# Substitutions in a minibinder against a Sphingopyxis PEP-CTERM protein

The surface covered by the binder was a stretch of β-strands and adjoining loops on a PEP-CTERM protein-sorting domain-containing protein from Sphingopyxis. It presented a few hydrophobic side chains and an arginine among threonines and other uncharged polar residues.

Target sequence: MATPASAATVFTDGFEGDDPDLTVTTLDNWTVTQGVSVDVVGSPNAFTIGITPPASGNVIDLDGTPGPATITSNASLNLGFNAGDLVTFSFDVGGAQRNSVADNFQAILFLDPSKVSGLTGTGLTSTGFGSTANSIFSSVSIPGSTAFTTSSISFIATGAGTIRMAFGTTSADNIGPLLDNVRLDVSAVPEPATWAMMLLGLGFVGGAMRARRRKQNVAVRYA

Starting binder, 63 residues: NEEEKEKKVAELKKKEEEAFLKFYDAFNESLKSGFKPDKAKKADEEWEAAQEAYKEYIEALNQ

Folding the sequences together gives this model.
Amino acid sequence: MATPASAATVFTDGFEGDDPDLTVTTLDNWTVTQGVSVDVVGSPNAFTIGITPPASGNVIDLDGTPGPATITSNASLNLGFNAGDLVTFSFDVGGAQRNSVADNFQAILFLDPSKVSGLTGTGLTSTGFGSTANSIFSSVSIPGSTAFTTSSISFIATGAGTIRMAFGTTSADNIGPLLDNVRLDVSAVPEPATWAMMLLGLGFVGGAMRARRRKQNVAVRYA
Amino acid sequence: NEEEKEKKVAELKKKEEEAFLKFYDAFNESLKSGFKPDKAKKADEEWEAAQEAYKEYIEALNQ
Repeated sequence: MATPASAATVFTDGFEGDDPDLTVTTLDNWTVTQGVSVDVVGSPNAFTIGITPPASGNVIDLDGTPGPATITSNASLNLGFNAGDLVTFSFDVGGAQRNSVADNFQAILFLDPSKVSGLTGTGLTSTGFGSTANSIFSSVSIPGSTAFTTSSISFIATGAGTIRMAFGTTSADNIGPLLDNVRLDVSAVPEPATWAMMLLGLGFVGGAMRARRRKQNVAVRYA
Repeated sequence: NEEEKEKKVAELKKKEEEAFLKFYDAFNESLKSGFKPDKAKKADEEWEAAQEAYKEYIEALNQ
């Protein structure tokens, strides 16, 4: 699916393509890559565990039966970004809703961190940031009573790269955390007004940072 | 031909899946150790191998 660079959701998953079940190791778009399993919690179970219902029926319990897991997005999704893109990885996450015991929650992007600038987040993943040679992530403790909260990790790409998404928990004796409504947005960051004013001295606005874009192609570039 | 392409894509998919799991195991061991040099080096080596397998699979998938 190709989307325009200026407003591009390139991936969504509310887990509605996955059948509710316990002890799941393969989902439509994800595979367990560490640990044991996840549970797909849906009707009839979605409302019996005391959670605030998501907009659709299914949620993922990352501490599956009999134990927790990390799920990683499948390679076939072939997700990536280009220099200048704003990349936003967002999801709904909540505590187990069945006790007050806190659960570790990790949201991970496997990528080349040298391509990342301006790492930030919102919601429950507004803290806990770290990186390795091949990832950036947020790792946070989420109290079990925590309601579903839309949360995100985002950055400005300084070069092209690929992305694999992952979510996990290391809490072996806890229920949860719960995950839903995963989304990846990759969109070009609009040029600052200062750059636009410099370009308007020539009678049009366009991608001057791409030198070849200054030729007579103004109609394509936001005349 | 189409049947041969499908077999190659399936083979490369399996290779990529295996390579990524090896990487993930090494990544997790490195993280658990607090990034001891030998663990971090292993994770980086497995990452490079996984990225090569990924590239081959995606190229075949998109032909």

In the starting design, binder helix 1 laid Phe20, Phe23, Tyr24 and Phe27 around target Phe110. Helix 2 ran from target Asn134 toward Ala75, Ser76 and Asn78. All structures and outcomes described here were computed, and no affinity was measured. Each variant was made from, and compared with, the best design up to that point, termed the template.

## The rim and the interhelical loop

Lys55His ranked far lower than the starting design and was discarded. Lys55, on binder helix 2, had no consistent contact with the target, yet the variant could not be placed with confidence. The contacts did not explain this result.

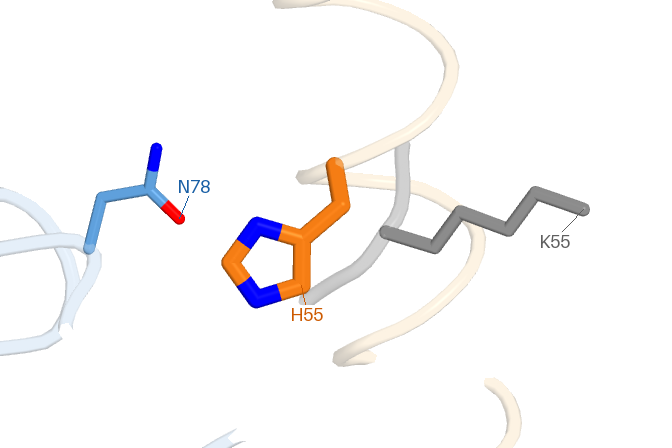
Lys55His overlaid on the template pose near target Asn78, with the old side chain in gray, the new one in orange and the target residue in blue. These views use one predicted model apiece and draw its polar contacts as dashes; some don't hold up in repeat predictions, and the text doesn't count them.

Phe35Arg + Asn62Gln ranked far higher and became the template. In the binder loop, arginine lay against target Thr132 as phenylalanine had, while binder residue 62 only grazed target Asn78 before and after. Arginine may have suited this polar edge better than an aromatic ring, but the contacts showed no clear cause, and neither substitution was tested alone.

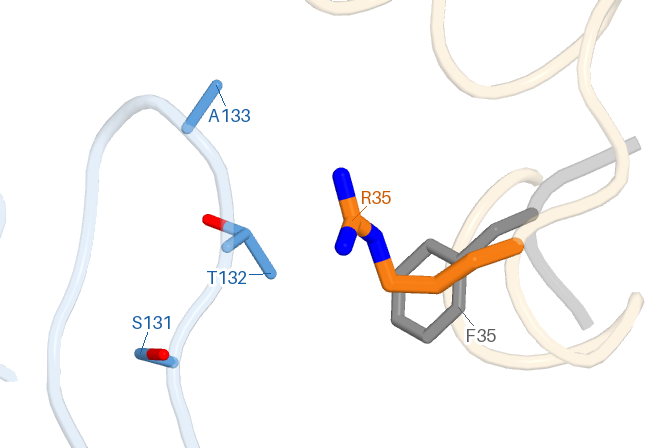
Phe35Arg beside target Ser131, Thr132 and Ala133.

## The Thr132–Asn134 segment of the target

With Ala43Gln, the modelled interface improved, and the substitution joined Arg35 and Gln62 in the template. Alanine on helix 2 had scarcely reached target Asn134, whereas glutamine formed hydrogen bonds to both Thr132 and Asn134. Its longer side chain, ending in an amide that can donate and accept, probably bridged the gap to this polar segment. Binder Phe27 also exchanged a contact with target Ser135 for one with Ile108.

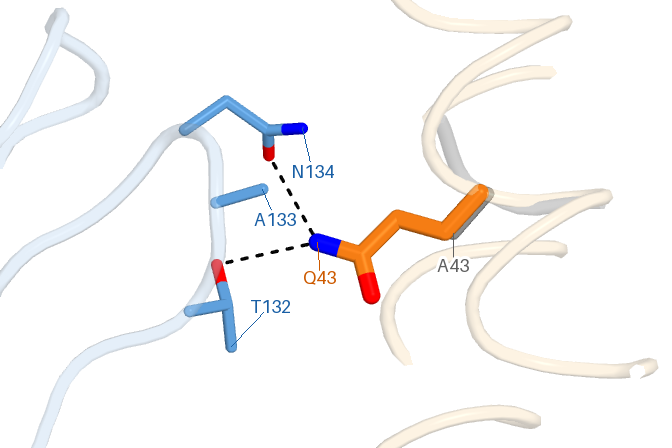
Ala43Gln with target Thr132, Ala133 and Asn134.

Gln43His was predicted to impair binding greatly, so glutamine was retained. Histidine rested against target Asn134 and still formed a hydrogen bond to it, but the bond to Thr132 was lost. Binder Tyr54 meanwhile gained a contact with target Thr162. The rigid imidazole seemed less able than a flexible glutamine to engage both ends of the segment.

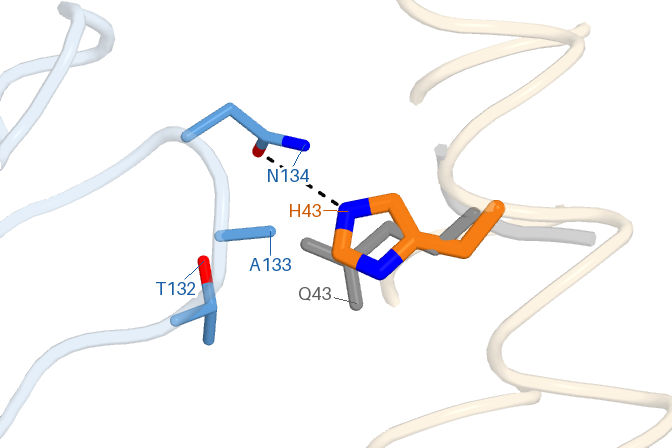
Gln43His with target Thr132, Ala133 and Asn134.

## The strand face and the Ala75–Ser76 patch

Tyr24Trp + Tyr57Gly was expected to be a much weaker binder and was not adopted. In the template, binder Tyr24 contacted target Thr33, Gln34, Thr70 and Phe110, with a hydrogen bond to Thr70, while binder Tyr57 covered target Ala75 and Ser76. No reliable binding mode emerged for the variant. Tryptophan is bulkier and lacks the hydroxyl, and glycine removes a side chain and destabilizes helices, so either could have been responsible.

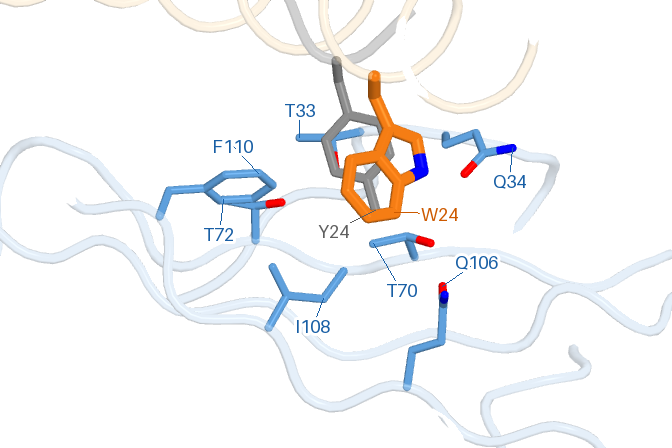
Tyr24Trp overlaid on the template pose among target residues including Thr33, Gln34, Thr70 and Phe110.

For Phe20Gln + Tyr24Val, the modelled interface deteriorated sharply, leaving the template unchanged. Binder Phe20 had been nestled among target Thr33, Thr72, Phe110 and Arg164, one helical turn from binder Tyr24. With both rings gone, the binder's position became uncertain. A polar amide and a short branched side chain presumably covered the strands poorly, although their effects could not be separated.

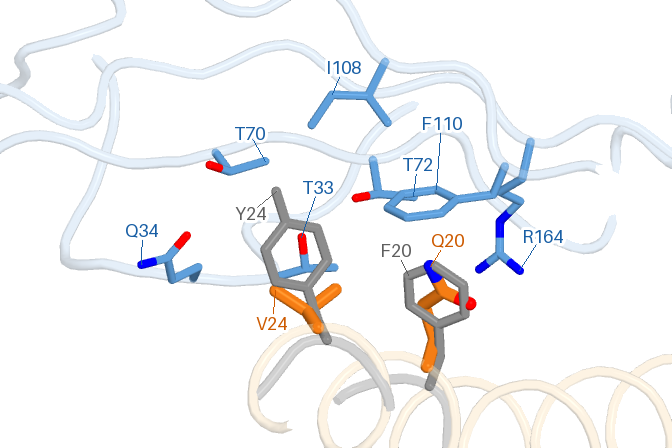
Phe20Gln + Tyr24Val overlaid on the template pose, with target residues including Thr33, Thr70, Thr72, Phe110 and Arg164.

Glu16Lys ranked far below the template and was set aside. Binder Glu16 had formed a salt bridge with target Arg164 and leaned against Ala75. The variant gave no dependable complex, plausibly because charge reversal replaced attraction to the arginine with repulsion.

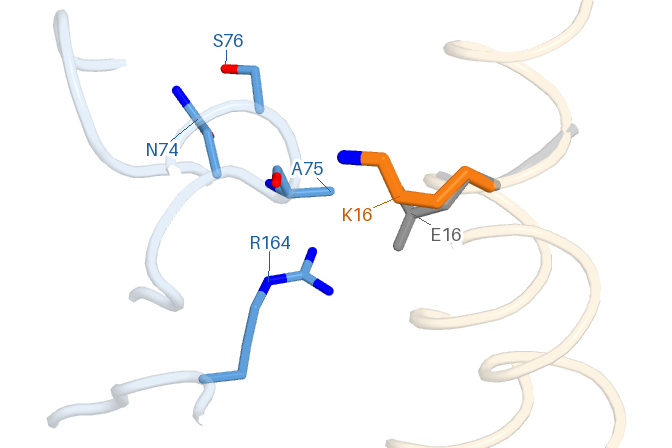
Glu16Lys overlaid on the template pose near target Asn74, Ala75, Ser76 and Arg164.

Leu61Phe was predicted to impair binding substantially, and leucine was kept. Near the end of helix 2, both side chains lay against target Ser76. The larger ring found no additional partner and may have fitted awkwardly, but the contacts did not account for the size of the decline.

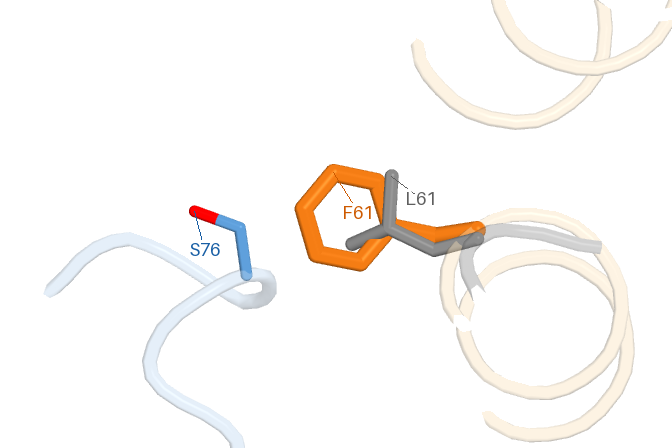
Leu61Phe next to target Ser76.

Tyr24Ser + Asp44Trp ranked much lower and was not carried forward. Binder Tyr24 had spanned the strands around target Thr70 and Phe110, whereas binder Asp44 only brushed target Ala133 and Asn134 in the template. The variant's placement was unreliable. Serine was probably too short to reproduce the packing or hydrogen bond of tyrosine, although a bulky tryptophan at position 44 may also have contributed.

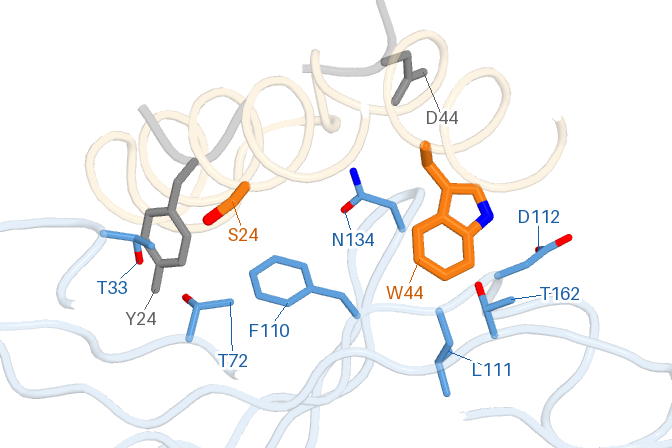
Tyr24Ser + Asp44Trp with target residues including Thr33, Thr72, Phe110 and Asn134.

Leu21His + Phe27Leu was expected to be a far weaker binder, and neither substitution was retained. Binder Leu21 had touched target Thr33, and binder Phe27 had rested on target Ile108, Phe110 and Thr132. The prediction left the new arrangement unresolved. Added polarity at position 21, reduced coverage of the hydrophobic patch by position 27, or both could have explained the loss.

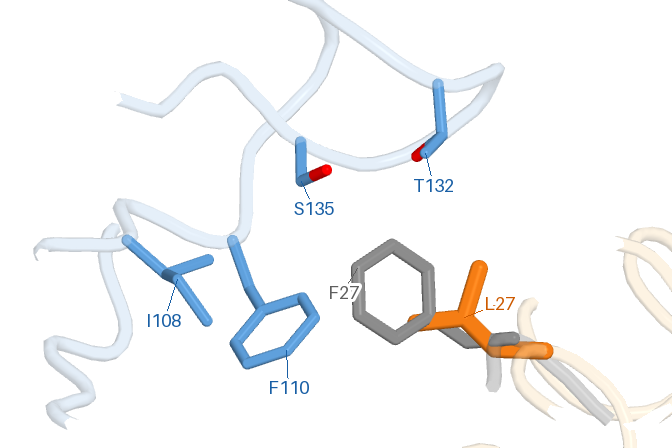
Phe27Leu with target Ile108, Phe110, Thr132 and Ser135.

With Tyr57Gln, the modelled interface deteriorated markedly, and tyrosine stayed in the template. Its ring had lain across target Ala75 and Ser76, and without it the binder had no well-defined placement. This single substitution suggested that these small target residues were better matched by a broad, flat side chain than by a flexible amide.

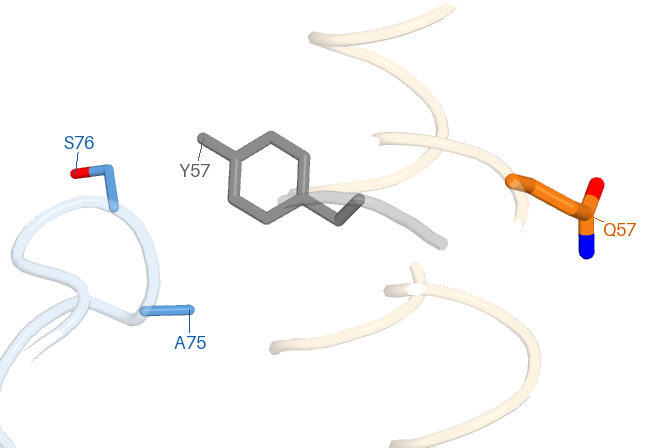
Tyr57Gln overlaid on the template pose beside target Ala75 and Ser76.

## The surroundings of target Arg164, Phe110 and Asn134

Glu16Asp + Gln43Thr ranked far lower and was dropped. Both substitutions shortened polar binder side chains, Glu16 having paired with target Arg164 and Gln43 with target Thr132 and Asn134. The new contacts could not be assigned reliably. Because charge and hydrogen-bonding capacity were preserved, insufficient reach at one or both sites was a reasonable explanation, as was the lower helix propensity of the new residues.

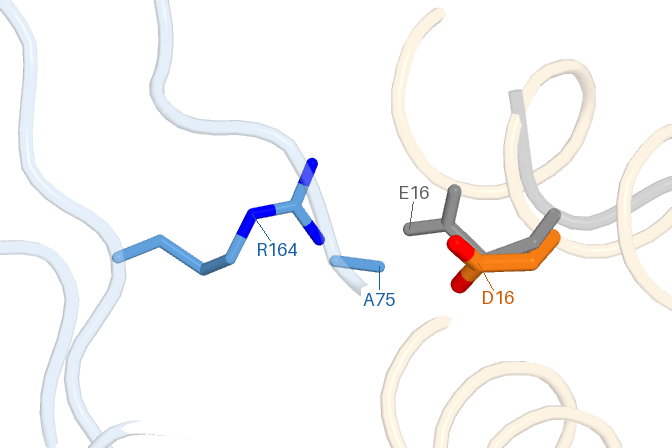
Glu16Asp with target Ala75 and Arg164.

Phe20Asp was predicted to impair binding severely and was rejected. The phenylalanine ring had contacted target Arg164 as well as Thr33, Thr72 and Phe110, but introducing an acid near the arginine yielded no convincing complex. Lost nonpolar packing and the cost of burying a carboxylate probably outweighed any electrostatic attraction.

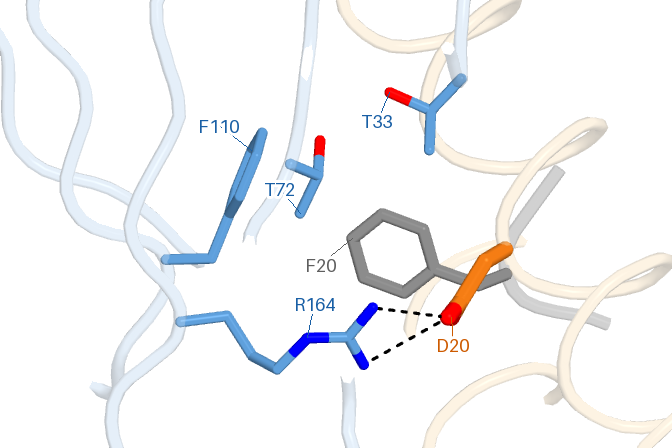
Phe20Asp with target Thr33, Thr72, Phe110 and Arg164.

The Glu16Gln variant was expected to be a much weaker binder, so glutamate remained. Glutamine has nearly the same size and shape but cannot form the salt bridge to target Arg164, and the variant's orientation on the target was uncertain. Together with Glu16Lys, this suggested that the negative charge itself mattered, beyond the mere avoidance of a positive one.

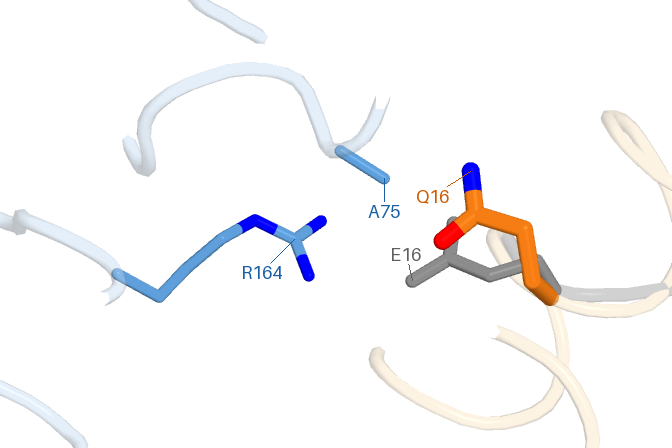
Glu16Gln overlaid on the template pose with target Ala75 and Arg164.

Leu31Met + Trp47Leu caused a large deterioration of the modelled interface and was not kept. In the template, binder Leu31 met target Phe137, and binder Trp47 lay against target Phe110 and Asn134. The variant could not be positioned reliably. Replacing the broad indole was chemically the greater change, but a contribution from methionine could not be excluded.

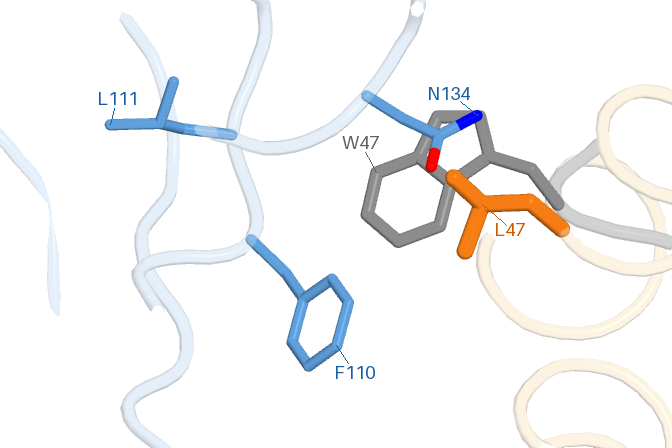
Trp47Leu overlaid on the template pose near target Phe110, Leu111 and Asn134.

Asn28Thr + Gln43His ranked far below the template, which stood unchanged. Threonine preserved the contact of binder residue 28 with target Gln34. Histidine again bonded to target Asn134 but not Thr132, and binder Arg35 also lost its contact with Thr132. The result resembled that of Gln43His alone and therefore revealed little about Asn28Thr.

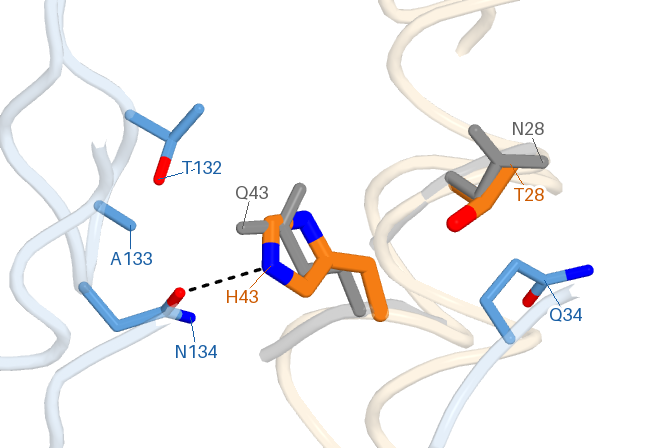
Asn28Thr + Gln43His with target Gln34, Thr132, Ala133 and Asn134.

For Phe20Ser, binding was predicted to be greatly impaired, and phenylalanine was retained. No trustworthy arrangement of the complex was obtained. Serine probably left unfilled the space that the ring had occupied among target Thr33, Thr72, Phe110 and Arg164, implying that charge had not been the only difficulty with aspartate.

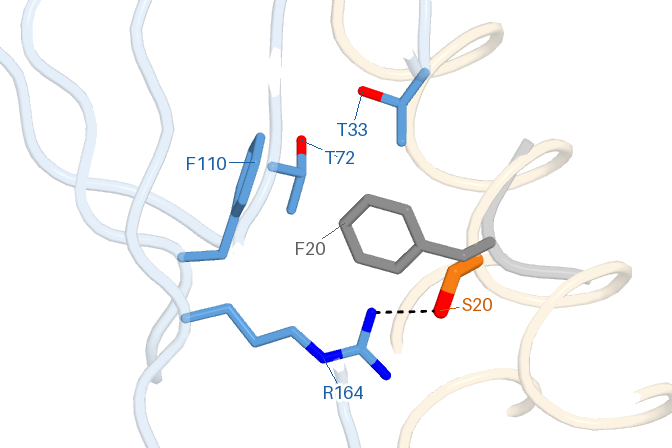
Phe20Ser with target Thr33, Thr72, Phe110 and Arg164.

Phe20Asn + Tyr57Leu ranked much lower and was discarded. It removed one binder ring from beside target Phe110 and another from target Ala75 and Ser76, leaving the binding mode in doubt. This agreed with the other polar replacements of Phe20, so whether leucine alone could serve at position 57 remained unknown.

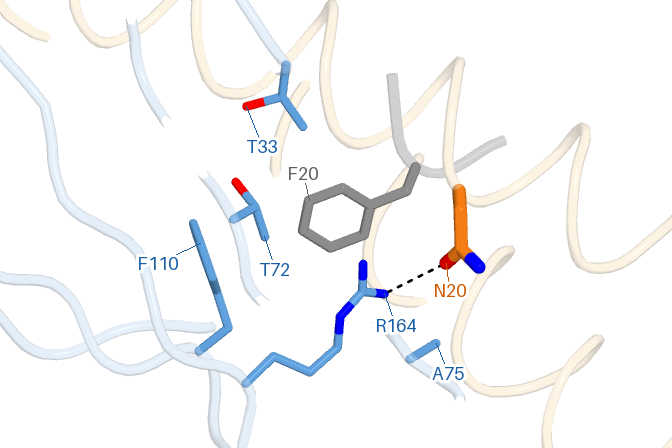
Phe20Asn with target Thr33, Thr72, Ala75, Phe110 and Arg164.

## The interface as a whole

The best design carried Phe35Arg + Ala43Gln + Asn62Gln. It ranked far higher than the starting design, and its interface was predicted with confidence.

Final sequence: NEEEKEKKVAELKKKEEEAFLKFYDAFNESLKSGRKPDKAKKQDEEWEAAQEAYKEYIEALQQ

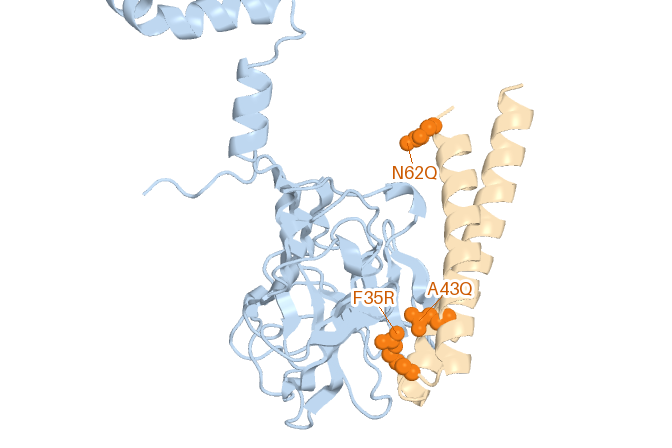
The final complex, with the target in pale blue, the binder in pale orange and side chains that differ from the start as orange spheres.

The predictions favored a binder that surrounded target Phe110 and the nearby threonines with aromatic side chains, here Phe20, Phe23, Tyr24, Phe27 and Trp47. The evidence was most direct for binder Phe20. Positions 24, 27 and 47 were altered only alongside other substitutions, and position 23 was not varied. At target Ala75 and Ser76, the models preferred a tyrosine at binder position 57 and a leucine at 61.

Around this core, the predictions favored polar side chains of suitable charge and reach: glutamate at binder position 16 for target Arg164, and glutamine at 43 for target Thr132 and Asn134. Binder Arg35 and Gln62 were supported only as a pair. The predictions disfavored small or polar replacements of binder Phe20, neutralizing or reversing the charge at 16, histidine at 43 or 55, glutamine at 57 and phenylalanine at 61.